Side-chain replacements in a minibinder against a Petrotogaceae DUF427 protein

A phenylalanine flanked by leucine and threonine sits in a helix of the target, a DUF427 domain-containing protein from Petrotogaceae. The binder was a 64-residue miniprotein. Every structure and binding effect described here was computed, and none was measured.

Target sequence: MKKENVKDYPLPPKVEKVNKEVRIIFNEVEIARSSDAIRILQKNLLPVYYISKKDIKMQYLKKTERHTTCEYKGVADYFNIEVNGKTAENAAFYYPNPKKGFEGIENYISFYPAKMDACYVGNEKVDSKIGLFTGEWATSEVEIPERLKR

Starting binder: NEDEYTDEETFEYFVALLRDFHPDLTVEEAKERVRRAVANGLVSLDELDQYAGQIGRLVKLLMQ

Each design was compared with the incumbent, the best binder up to that point. The starting binder could not be placed reliably on the target, so its residues had no assignable contacts.

The first design carried p.Glu2Gln/p.Asp20Asn, removing negative charges from a binder loop and helix 1. Predicted binding was reduced. The placement remained uncertain, so contacts offered no explanation.

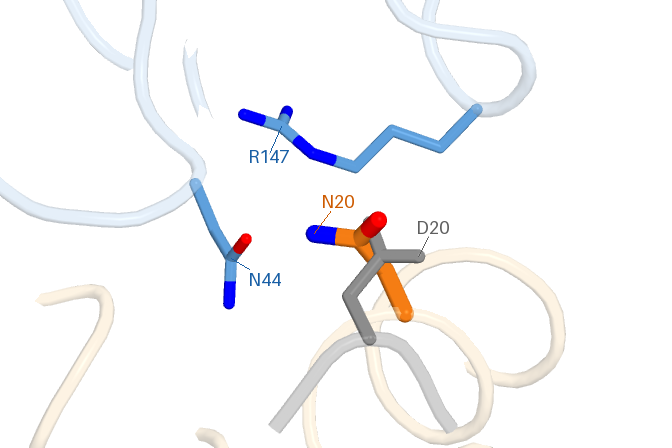
The p.Asp20Asn replacement with target Asn44 and Arg147; in close-ups the old side chain is gray, the new one orange and target residues blue. Here and below, any dashes link polar atoms that lie close in one sampled model; the text follows the consensus of the predictions, so the two can differ.

Next, p.Phe21Ile/p.Gln54Met exchanged an aromatic ring in helix 1 and a loop amide for aliphatic side chains. This design was less likely to bind, by the model, and it too lacked a dependable position.

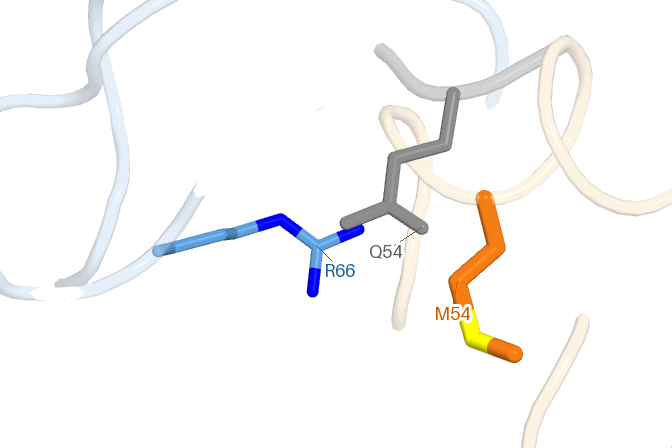
The p.Gln54Met replacement with target Arg66, the old binder laid onto the new pose.

With p.Glu9Leu/p.Tyr13Met, helix 1 traded an acid and a tyrosine for hydrophobic residues. The pair was predicted to diminish binding, again without a trustworthy interface to interpret.

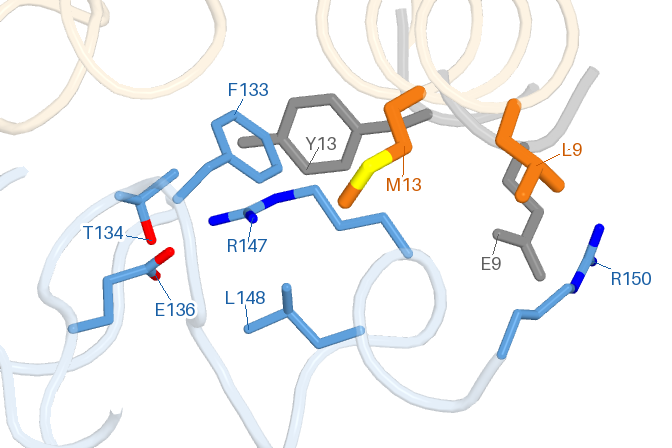
The p.Glu9Leu/p.Tyr13Met replacements with target Phe133, Arg147, Leu148 and Arg150.

The replacement p.Gly53Arg put a long cationic side chain into a binder loop. Predicted binding was reduced, and the complex stayed unresolved.

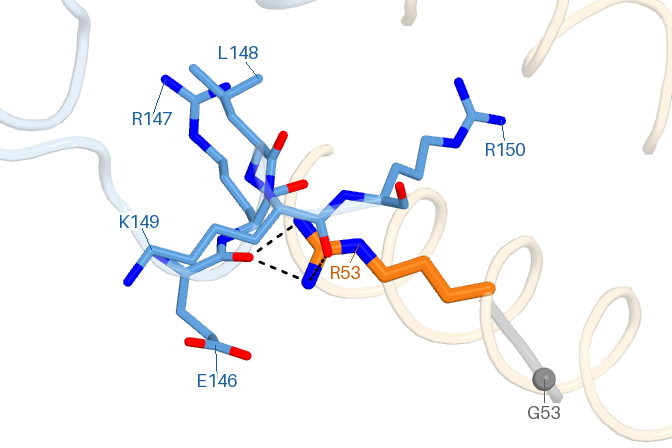
The p.Gly53Arg replacement with target Glu146 through Arg150, the old binder laid onto the new pose.

Then p.Gly56Gln gave a helix 3 position a polar side chain. Predicted binding was greatly improved, and this design became the incumbent, now with a defined position. Gln56 lay against target Leu11, Glu71 and Tyr72, with a backbone hydrogen bond to Glu71. Glutamine probably supplied contact surface that glycine lacked, and may also have steadied the helix.

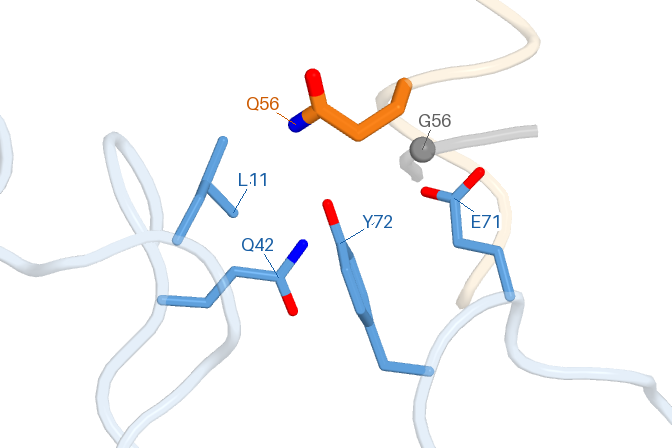
The p.Gly56Gln replacement with target Leu11, Gln42, Glu71 and Tyr72.

In p.Ala16Tyr/p.Ile55Asn, the old alanine had touched target Arg147, while the isoleucine had rested on Leu45 and made a backbone hydrogen bond to Glu71. The design was far less likely to bind, by the model. It lost its defined position. Tyrosine may have crowded Arg147, or asparagine may have suited a hydrophobic neighbor poorly; the pair could not separate these possibilities.

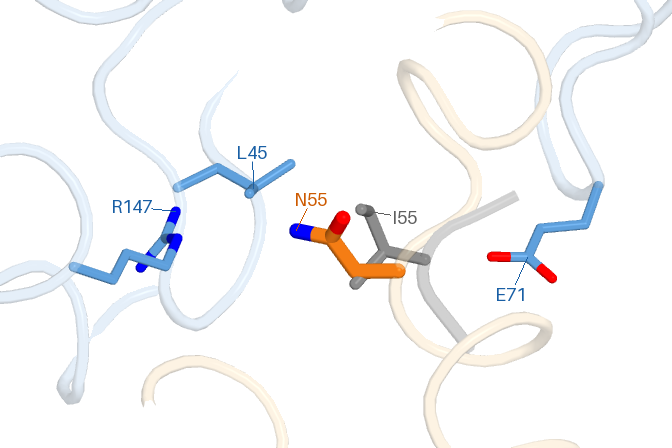
The p.Ile55Asn replacement with target Leu45, Glu71 and Arg147, the variant laid onto the earlier design's pose.

The replacement p.Tyr5Gln removed a loop ring that had leaned on target Leu132 and Arg150. It was predicted to diminish binding. Gln5 only grazed Leu132, suggesting that the broad aromatic face had covered the leucine and arginine better than a narrow amide could.

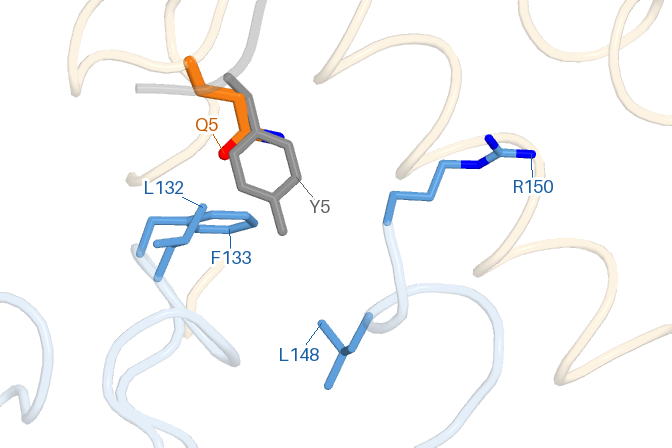
The p.Tyr5Gln replacement with target Leu132, Phe133, Leu148 and Arg150.

With p.Leu48Pro, the change fell on a loop leucine that had contacted target Phe133. Predicted binding was sharply reduced, and the binder could no longer be placed reliably. Proline probably reached the ring poorly or forced the loop into an unsuitable shape.

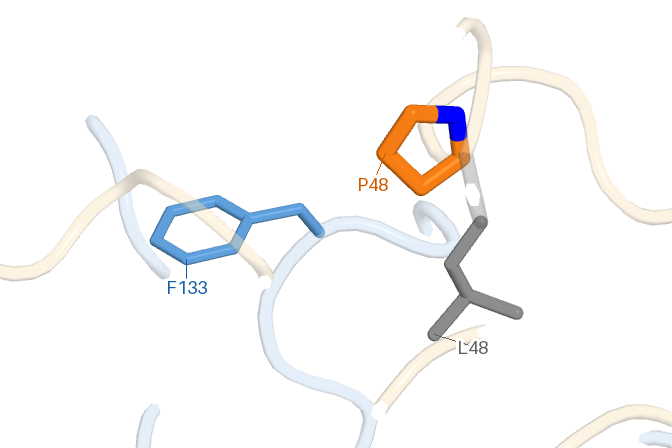
The p.Leu48Pro replacement with target Phe133.

The next design was p.Asp20Gly/p.Gln54Met. Asp20 had touched target Asn44 and formed a salt bridge with Arg147, and Gln54 had hydrogen-bonded to the backbone of Thr69. Binding became much less likely, by the model. No dependable arrangement survived. Losing the salt bridge, loosening helix 1 with glycine or introducing methionine could each have contributed.

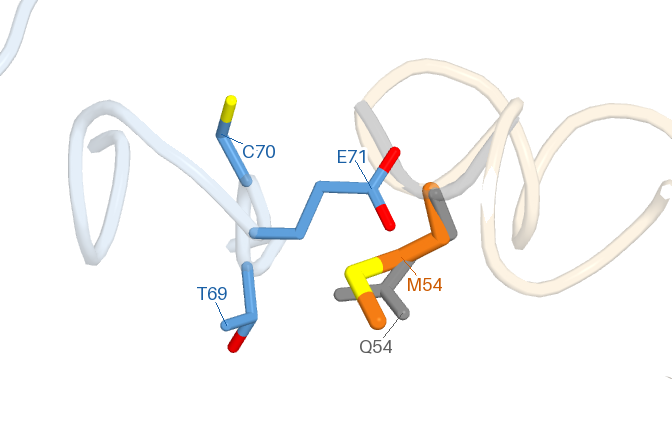
The p.Gln54Met replacement with target Thr69, Cys70 and Glu71.

In p.Asp3Leu/p.Leu48Ile, the old aspartate had only brushed target Leu132, and the leucine had sat against Phe133. Predicted binding was improved, and both replacements entered the incumbent. Leu3 settled against target Lys115 and Leu132, Ile48 kept the Phe133 contact, and binder Tyr5 now reached that ring too. Fuller hydrophobic coverage was a plausible reason, although neither replacement was tested alone.

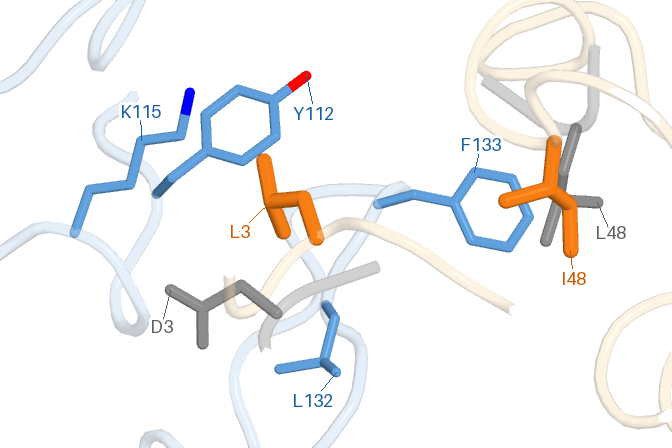
The p.Asp3Leu/p.Leu48Ile replacements with target Tyr112, Lys115, Leu132 and Phe133, the old binder laid onto the new pose.

The replacement p.Arg57Pro altered a helix 3 residue that had made a backbone hydrogen bond to target Glu71. It was predicted to diminish binding severely. Pro57 made no lasting contact, and binder Gly53 also lost its backbone bond to Glu71. Other contacts shifted, with binder Phe21 leaving target Lys43 and binder Ile55 reaching Thr134. Proline lacks a backbone amide hydrogen and probably disturbed this end of the helix.

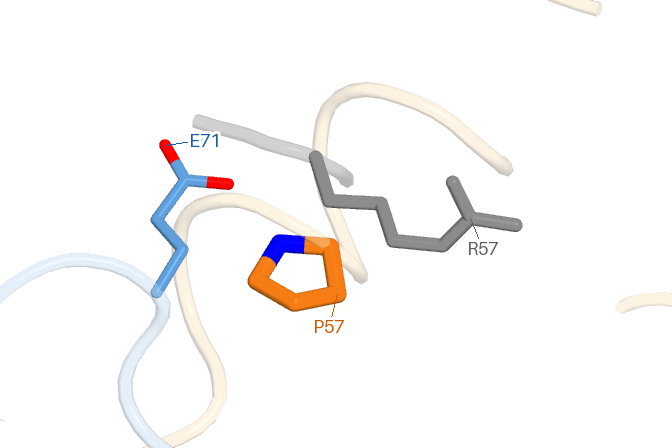
The p.Arg57Pro replacement with target Glu71.

Then p.Asp7Glu lengthened a helix 1 acid that had no persistent contact with the target. The design was more likely to bind, by the model, and became the incumbent. Glu7 also stayed clear of the target, while binder Asp49 lost its salt bridge to Arg66, and binder Gly53 and Ile55 lost backbone bonds to Glu71. The contacts did not explain the gain, though glutamate's greater helix preference may have helped.

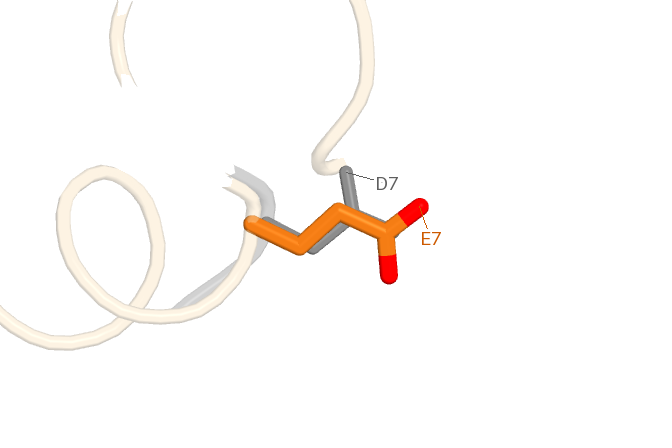
The p.Asp7Glu replacement, with no target residue close enough to be drawn.

In p.Glu2Asp/p.Gln50Glu, both positions were in loops; Glu2 had skimmed target Leu132, and Gln50 had no regular partner. Predicted binding was reduced. Asp2 lightly touched Leu132 and Arg150, Glu50 found no partner, and binder Phe21 lost contact with target Lys43. These small shifts gave no clear cause.

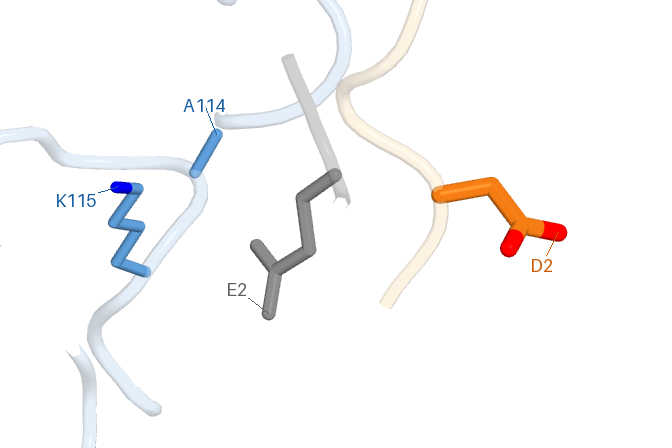
The p.Glu2Asp replacement with target Ala114 and Lys115.

With p.Phe21Ala/p.Ile55Asp, two hydrophobic side chains were exchanged. Phe21 had lain against target Lys43 and Asn44, and Ile55 against Leu45 and Phe133. The model made this design far less likely to bind, and its placement became uncertain. Removing the ring and putting a charge beside hydrophobic target residues could both have been costly.

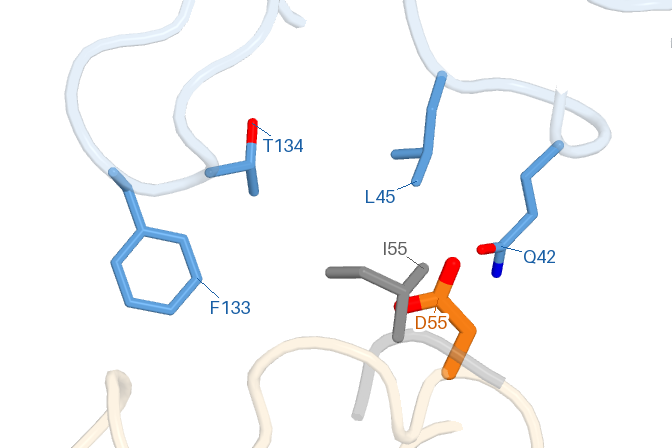
The p.Ile55Asp replacement with target Gln42, Leu45, Phe133 and Thr134.

The pair p.Ala16Gly/p.Gln54Gly removed a methyl group beside target Arg147 and the amide that had hydrogen-bonded to the Thr69 backbone. It was predicted to boost binding, and both glycines joined the incumbent. Each only grazed its former partner, but binder Tyr13 gained contact with target Leu148, and binder Asp20 with Asn44. The extra room perhaps let helix 1 seat better, although neither glycine could be credited separately. The side-chain bond to Thr69 was evidently dispensable here.

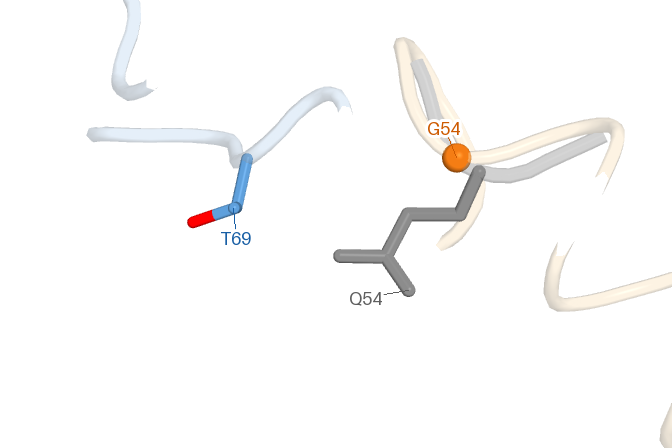
The p.Gln54Gly replacement with target Thr69.

The replacement p.Gly53Arg was then tried in this background, where the glycine had lightly touched target Thr69, Cys70 and Glu71. Predicted binding was essentially unchanged, and the incumbent stayed. Arg53 lay against target Thr68, Cys70, Ala76, Phe93 and Thr134, hydrogen-bonding to Tyr112 and the Thr134 backbone. The cost of burying a flexible, charged side chain may have offset these contacts, as the same replacement had not helped the starting binder either.

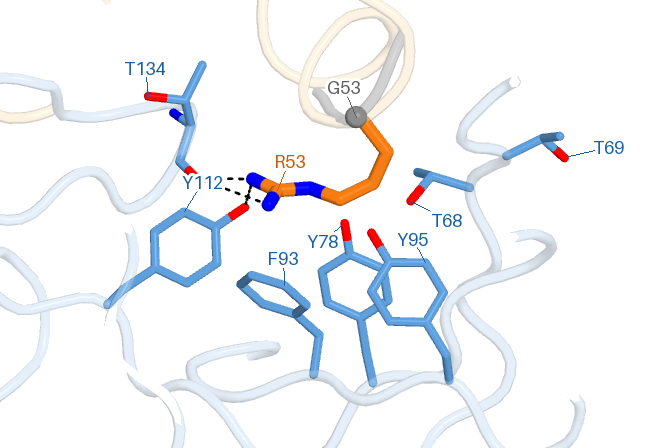
The p.Gly53Arg replacement with target Thr68, Phe93, Tyr112 and Thr134.

The best design overall carried p.Asp3Leu/p.Asp7Glu/p.Ala16Gly/p.Leu48Ile/p.Gln54Gly/p.Gly56Gln. Its predicted binding was greatly improved over the start, and its interface was modelled with confidence.

Final binder: NELEYTEEETFEYFVGLLRDFHPDLTVEEAKERVRRAVANGLVSLDEIDQYAGGIQRLVKLLMQ

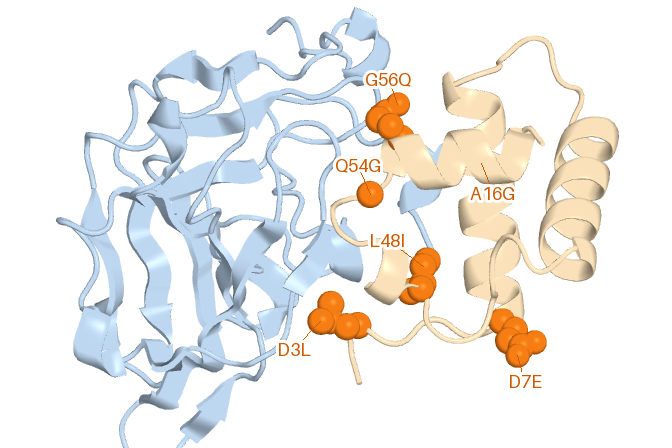
The whole final complex, with the target pale blue, the binder pale orange and side chains that differ from the start as orange spheres.

Overall, the predictions favored hydrophobic coverage of target Phe133 and nearby Leu45 and Leu132, supplied by binder Leu3, Tyr5, Tyr13, Ile48, Ala52 and Ile55. They preferred an aromatic ring to an amide at position 5 and accepted leucine or isoleucine at 48. Glutamine at 56, against target Leu11, Glu71 and Tyr72, gave the clearest gain from a single replacement. The favored design also paired binder Glu9 with target Arg150 and binder Asp20 with Arg147, and held binder Phe21 against Lys43 and Asn44, though these positions were only changed in pairs.

The predictions also favored glutamate at binder position 7 and glycines together at 16 and 54. They argued against proline at 48 or 57 and, less directly because other replacements came along, against polar residues at 55, bulk at 16 and methionine at 54. Arginine at 53 added contacts without any predicted benefit.